Mutational analysis of a minibinder against a Flavobacteriales AIG2-like protein

The target was a gamma-glutamylcyclotransferase AIG2-like domain-containing protein from a Flavobacteriales bacterium, and the sequence used may represent one domain of it. The binding site was formed mainly by helices and loops, with a mixture of hydrophobic, polar and charged side chains.

Target sequence: MEYYFAYGSLMDLHFMKSLGVRYENPQSGKLFGYDFQVNVMDSFNRNYGYANVTLNNETHVEGILVEIPKIDLALLDAYEGYPELYSRRKLNIQCSGENKKLESWVYLGNLNCISKRNLKLSIIQKERIKEGFEFLSEGYQKKLLNLMSEE

Starting sequence of the 92-residue minibinder: MSKKEILIKKLFPLFIKFIKKRPDSGDDEEYLRKLFNFYLNLAEDIFDSHPEEFNKIDFSSKSEEELLDILIEYGDDKQARIFQRFKEFLFV

A model of the two together, with the target as the first chain:
Amino acid sequence: MEYYFAYGSLMDLHFMKSLGVRYENPQSGKLFGYDFQVNVMDSFNRNYGYANVTLNNETHVEGILVEIPKIDLALLDAYEGYPELYSRRKLNIQCSGENKKLESWVYLGNLNCISKRNLKLSIIQKERIKEGFEFLSEGYQKKLLNLMSEE
Amino acid sequence: MSKKEILIKKLFPLFIKFIKKRPDSGDDEEYLRKLFNFYLNLAEDIFDSHPEEFNKIDFSSKSEEELLDILIEYGDDKQARIFQRFKEFLFV
Repeated sequence: MEYYFAYGSLMDLHFMKSLGVRYENPQSGKLFGYDFQVNVMDSFNRNYGYANVTLNNETHVEGILVEIPKIDLALLDAYEGYPELYSRRKLNIQCSGENKKLESWVYLGNLNCISKRNLKLSIIQKERIKEGFEFLSEGYQKKLLNLMSEE
Repeated sequence: MSKKEILIKKLFPLFIKFIKKRPDSGDDEEYLRKLFNFYLNLAEDIFDSHPEEFNKIDFSSKSEEELLDILIEYGDDKQARIFQRFKEFLFV
């Protein structure tokens, strides 16, 4: 079993399951020293992008920590376009319910795929992120809603 | 056969070609089966999300590359990128 931290579209746990990922024990988690940004470029539509985490010592990213079989990393890799679009690292996730840190896989956009400007999430991406809101603090939900309401 | 079944059967050999060419796939049968089912599920999701558009298409007359172009057109951002990788890897 491996830990995986979902902070974007895979916070929709029903969608994660539909991809064949056998997650267990979902819990709220925080990635400190990073900020949520929509800056991983889509190769087809330059105004749209994907969720990412970027270094920022003053902020954190909230998401869902799950346990998955190691073989199911292949499904996450395929969905995330690893290794060309995203890479993955083990980072420490603070589990709010247990007051402990767990080392978890986190996908990060590759530097050559990152836009200097903020991009838009598609309607489907926004809906999937909102499916995970019950795991997020109210303050973080408001942060994401403000980001997603830009027009 | 239903339109969905026709689409999936035509995509079958394409998915196998792509999976066998991936540098990290190896020969593990469970690994290959999980990836194959992942690609099938993505194609079915695109089909089921666009029933009116897909009911107008004659899949039996389409080449593998034309089928990928259809999946790219109707997929969401990440779904389309996945099938664009198929096109680039197999037909470019």

All structures and effects described here were computed, and none was confirmed by experiment. The starting binder met the target chiefly through helix 2, helix 5 and the loop preceding helix 5. Each round mutated the best binder so far, called the parent sequence, and was compared with it.

Round 1. Y to Q at position 39 and D to F at position 45, both in helix 2, made predicted affinity much lower. In the parent sequence, Y39 had only grazed target A78, and D45 had grazed target R128. The variant could not be placed reliably on the target. Such marginal contacts did not explain the loss, which could not be assigned to either mutation.

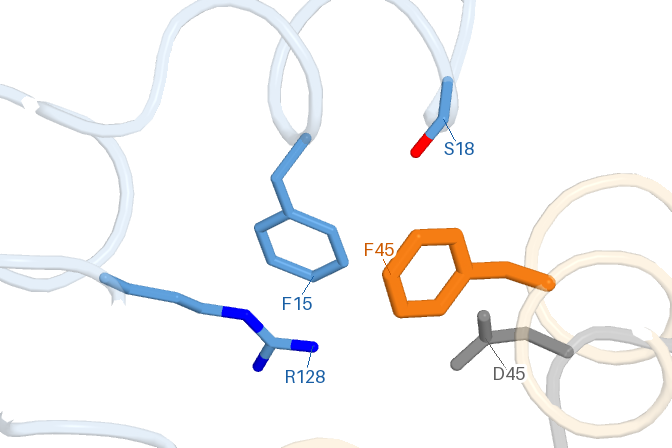
D to F at binder position 45 with target F15, S18 and R128; in close-ups the old side chain is gray, the new one orange and the target's residues blue. In every panel, a dashed line is a polar contact in that particular model; the text follows the consensus of the predictions, so the two can differ.

Round 2. F to R at position 38 was predicted to destabilize the complex severely. From helix 2, F38 had rested against a hydrophobic patch formed by target L19, L75, A78 and Y79. With arginine, no dependable binding arrangement emerged. The patch probably could not accommodate a charged group, which is costly to remove from water, in place of a nonpolar ring.

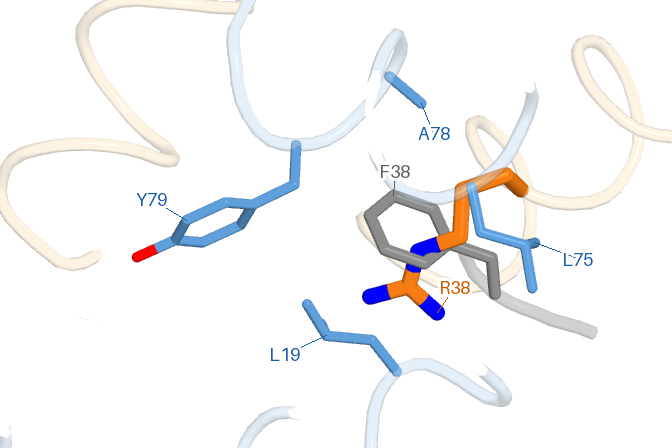
F to R at binder position 38, with target L19, L75, A78 and Y79.

Round 3. With F to L at position 38 and D to E at position 77, predicted binding was weaker. Binder D77, in helix 5, had lain against target Y50 and formed a backbone hydrogen bond to it. The variant's placement was uncertain, leaving no new contacts to interpret. Leucine may have covered the hydrophobic patch less fully, or the longer glutamate may have fitted poorly beside Y50.

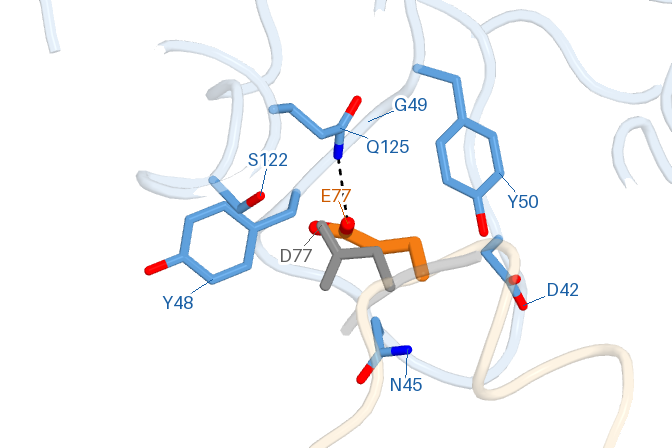
D to E at binder position 77, with target D42, N45, Y48, G49, Y50, S122 and Q125.

Round 4. A to V at position 80, in helix 5, left predicted affinity essentially unchanged. A80 had touched target F44, whereas valine made no consistent target contact. Binder R81 gained a hydrogen bond to the backbone of target Y79, while binder D77 lost its backbone hydrogen bond to target Y50. These changes may have offset one another, and the mutation was not retained.

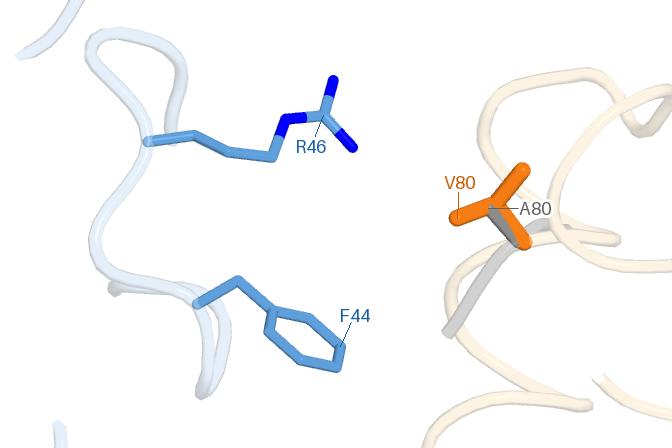
A to V at binder position 80, with target F44 and R46.

Round 5. Predicted affinity fell with E to M at position 30 and R to K at position 85. E30, in helix 2, had leaned on target I71, and R85, in helix 5, had been in slight contact with target E84. Although methionine is compatible with isoleucine and lysine preserves the positive charge, the complex was not modelled with confidence. The cause remained unresolved.

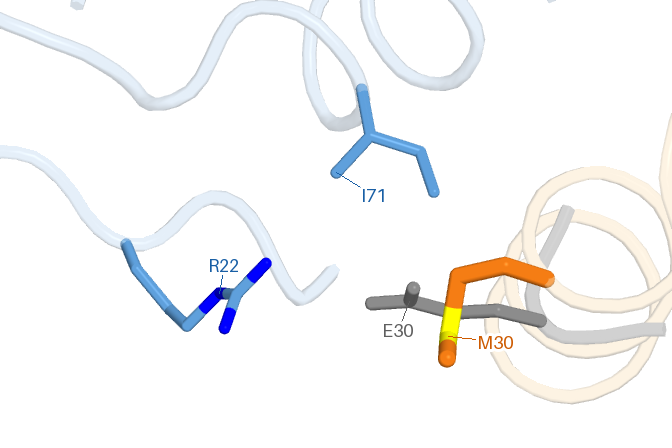
E to M at binder position 30, with target R22 and I71.

Round 6. Y to S at position 39 together with D to E at position 45 was expected to reduce affinity. The parent residues lay at the fringe of the interface, near target A78 and R128 respectively, yet the variant had no well-defined position on the target. As in round 1, an aromatic ring had been removed at position 39, but the accompanying mutation obscured its contribution.

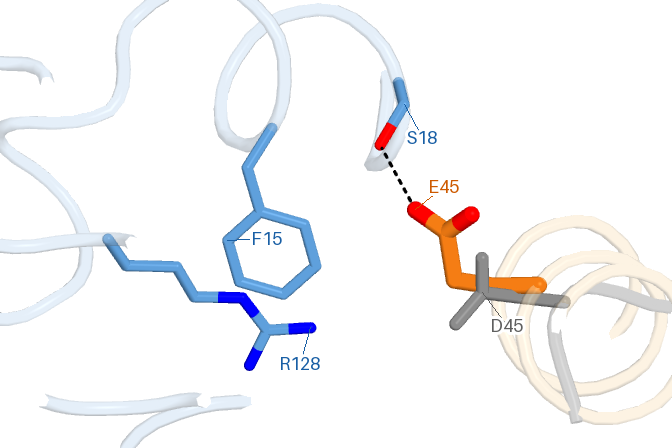
D to E at binder position 45, with target F15, S18 and R128.

Round 7. F to N at position 38 and D to A at position 45 gave far weaker predicted binding. No trustworthy model of the complex resulted. A small polar amide was probably a poor substitute for the ring that had covered target L19, L75, A78 and Y79, consistent with round 2. Removal of the acid near target R128 may also have contributed. The starting binder remained the parent sequence.

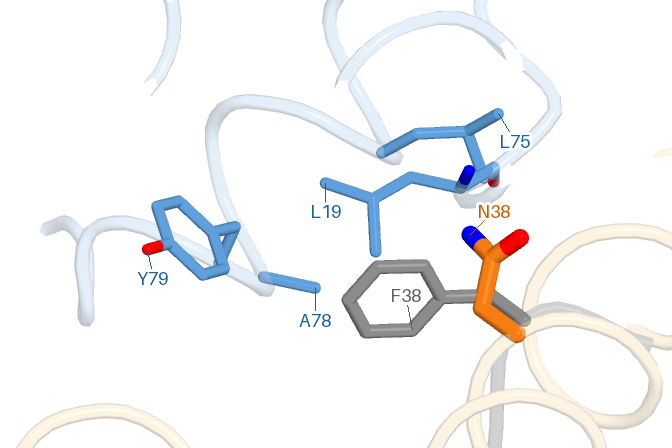
F to N at binder position 38, with target L19, L75, A78 and Y79 and the variant laid onto the earlier design's pose.

Round 8. R to Y at position 81, in helix 5, raised predicted affinity substantially. Arginine had contacted only target L85, whereas tyrosine also reached target D42 and F44. Its broad, rigid ring probably suited these aromatic and aliphatic loop residues better than a flexible, charged side chain. Hydrogen bonds also appeared from binder D77 to target Q125 and from binder K78 to the backbone of target Y79. This variant became the parent sequence.

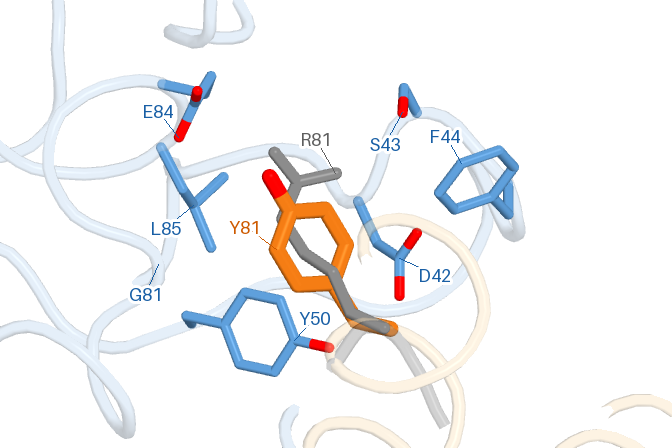
R to Y at binder position 81, with target D42, S43, F44, Y50, G81, E84 and L85.

Round 9. K to F at position 78, in helix 5, was predicted to destabilize the complex. Lysine had lain along target Y50 and Y79, hydrogen-bonded to the Y79 backbone and formed a salt bridge with target E80. Phenylalanine instead contacted target F15, L19 and Y79, and the binder shifted. Binder Y31 gained a hydrogen bond to target D77, but binder F38 lost contact with L19 and Y79, and the salt bridge between binder D76 and target R128 broke. The new hydrophobic contacts apparently did not compensate for these losses.

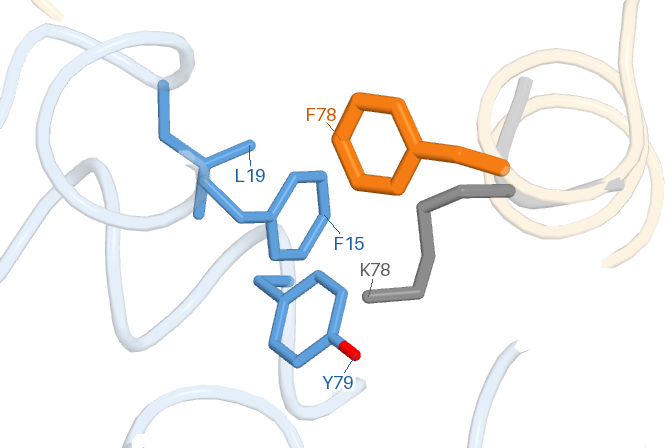
K to F at binder position 78, with target F15, L19 and Y79 and the old binder laid onto the new pose.

Round 10. After Y to W at position 39, predicted affinity fell sharply. Tyrosine had only brushed target A78, and tryptophan held no lasting target contact. Elsewhere, binder R85 no longer lay against target E84, and binder D24 was no longer close to the like-charged target D77. These changes did not readily account for so large an effect. Y39 may instead have supported the binder's own fold, which would fit the variants of rounds 1 and 6 as well.

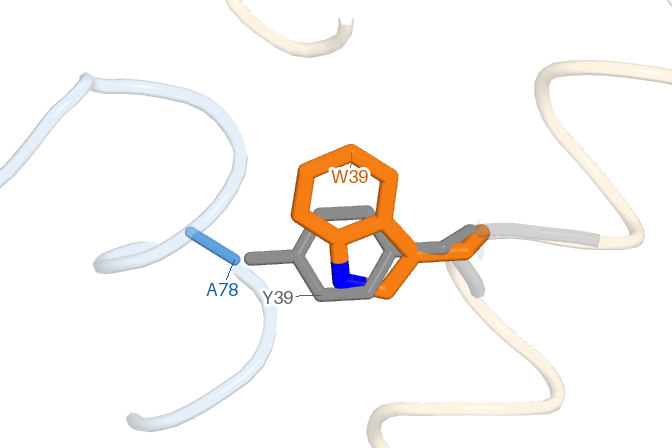
Y to W at binder position 39, with target A78.

Round 11. F to M at position 38 was expected to reduce affinity greatly. Methionine kept the contacts with target L19, L75 and A78 but not with Y79. Also lost were the hydrogen bond from binder K78 to the target Y79 backbone and the contact of binder R85 with target E84. Hydrophobicity alone thus appeared insufficient. Together with the arginine, leucine and asparagine variants, this suggested that the patch needed the size and flat shape of the phenyl ring.

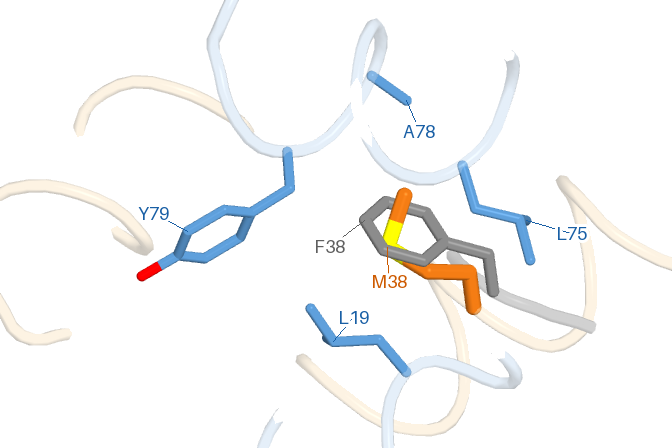
F to M at binder position 38, with target L19, L75, A78 and Y79.

Round 12. With K to L at position 34 and R to Q at position 85, predicted binding was stronger. K34, in helix 2, had contacted target I71 and L75 and formed a salt bridge with target D72, but had also sat near the positive target R22. Leucine retained only the I71 contact. R85 had lain against target F44 and E84, with a salt bridge to the latter, whereas glutamine touched both only lightly. Relief of repulsion from R22 may have outweighed the lost salt bridges, although neither mutation was tested alone. Both entered the parent sequence.

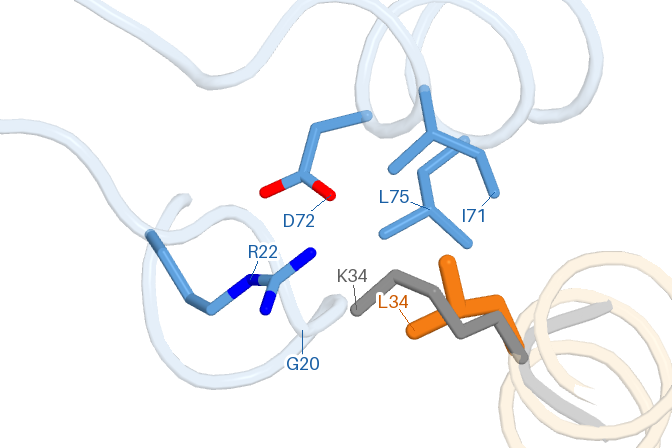
K to L at binder position 34, with target G20, R22, I71, D72 and L75.

Round 13. Predicted affinity was much lower with D to G at position 77 and Y to N at position 81. Glycine kept the backbone hydrogen bond to target Y50 but lacked the hydrogen bonds that aspartate had made with target S122 and Q125. Asparagine merely skimmed target S43 and F44, where tyrosine had covered D42, F44 and L85. Binder K78 exchanged its hydrogen bond to the target Y79 backbone for one involving Y50. Other new contacts, including binder N41 with the target S18 backbone and binder I72 with target F44, evidently did not compensate. Either mutation could have driven the decline.

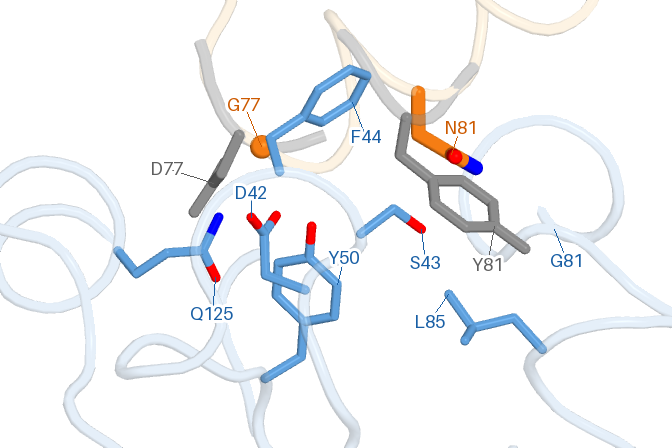
D to G at binder position 77 and Y to N at position 81, with target D42, S43, F44, Y50, G81, L85 and Q125.

Round 14. Y to V at position 31, in helix 2, was predicted to stabilize the complex. Tyrosine had rested on target A74, whereas valine met target I71. Binder P23 lost contact with target P83, and binder D77 lost its backbone hydrogen bond to target Y50. The compact aliphatic side chain may have fitted better against I71, though the contacts explained the gain only partly. The mutation was carried forward.

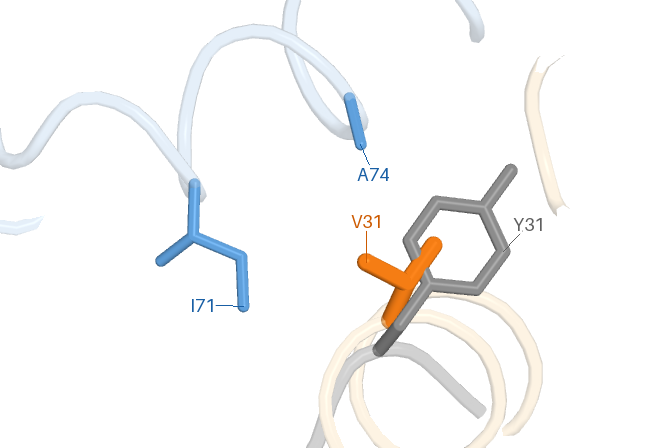
Y to V at binder position 31, with target I71 and A74.

Round 15. E to N at position 64, in helix 4, lowered predicted affinity. Neither residue had a persistent target contact. Binder E30 gained a salt bridge with target R22, and binder D77 regained its backbone hydrogen bond to target Y50, so the contacts did not explain the decline. Asparagine favors helices less than glutamate does and may have unsettled the binder itself.

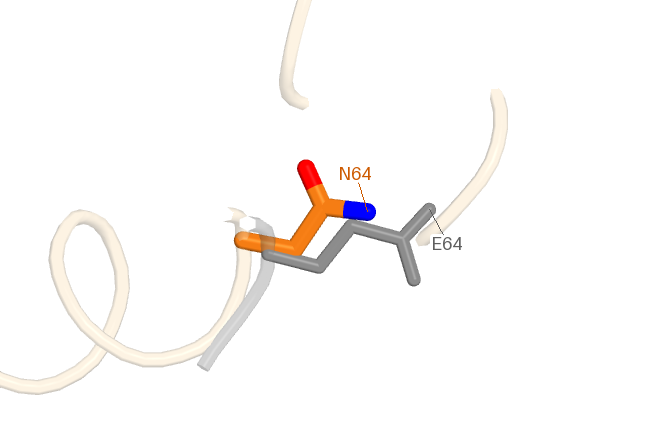
E to N at binder position 64, with no target residue close enough to be drawn.

The best design came from round 14 and carried Y to V at position 31, K to L at position 34, R to Y at position 81 and R to Q at position 85. Its interface was modelled with confidence, and its predicted binding was far stronger than that of the starting binder.

Final sequence: MSKKEILIKKLFPLFIKFIKKRPDSGDDEEVLRLLFNFYLNLAEDIFDSHPEEFNKIDFSSKSEEELLDILIEYGDDKQAYIFQQFKEFLFV

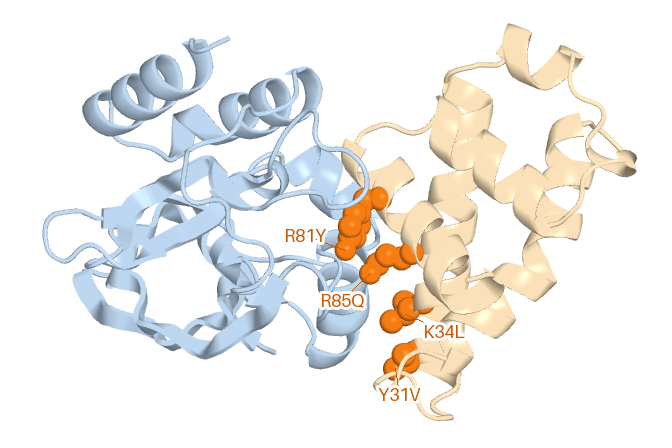
The whole final complex, with the target pale blue, the binder pale orange and the side chains that differ from the start as orange spheres.

Overall, the predictions favored aromatic side chains at two binder positions: F38 against target L19, L75, A78 and Y79, and Y81 against target F44 and L85. Between these target patches, they favored K78, whose aliphatic stem lay along target Y50 and Y79 while its charge paired with target E80. The best design also kept acidic residues at position 76, opposite target R128, and position 77, opposite target S122 and Q125. Near target I71, valine was preferred to tyrosine at position 31. Leucine at 34 and glutamine at 85 were favored as a pair, with Q85 hydrogen-bonded to target E84 in the final model. The predictions argued against charged, polar or aliphatic replacements for F38, phenylalanine at 78, and the joint removal of the D77 and Y81 side chains. They also favored retaining Y39 and E64, despite their slight or absent contact with the target.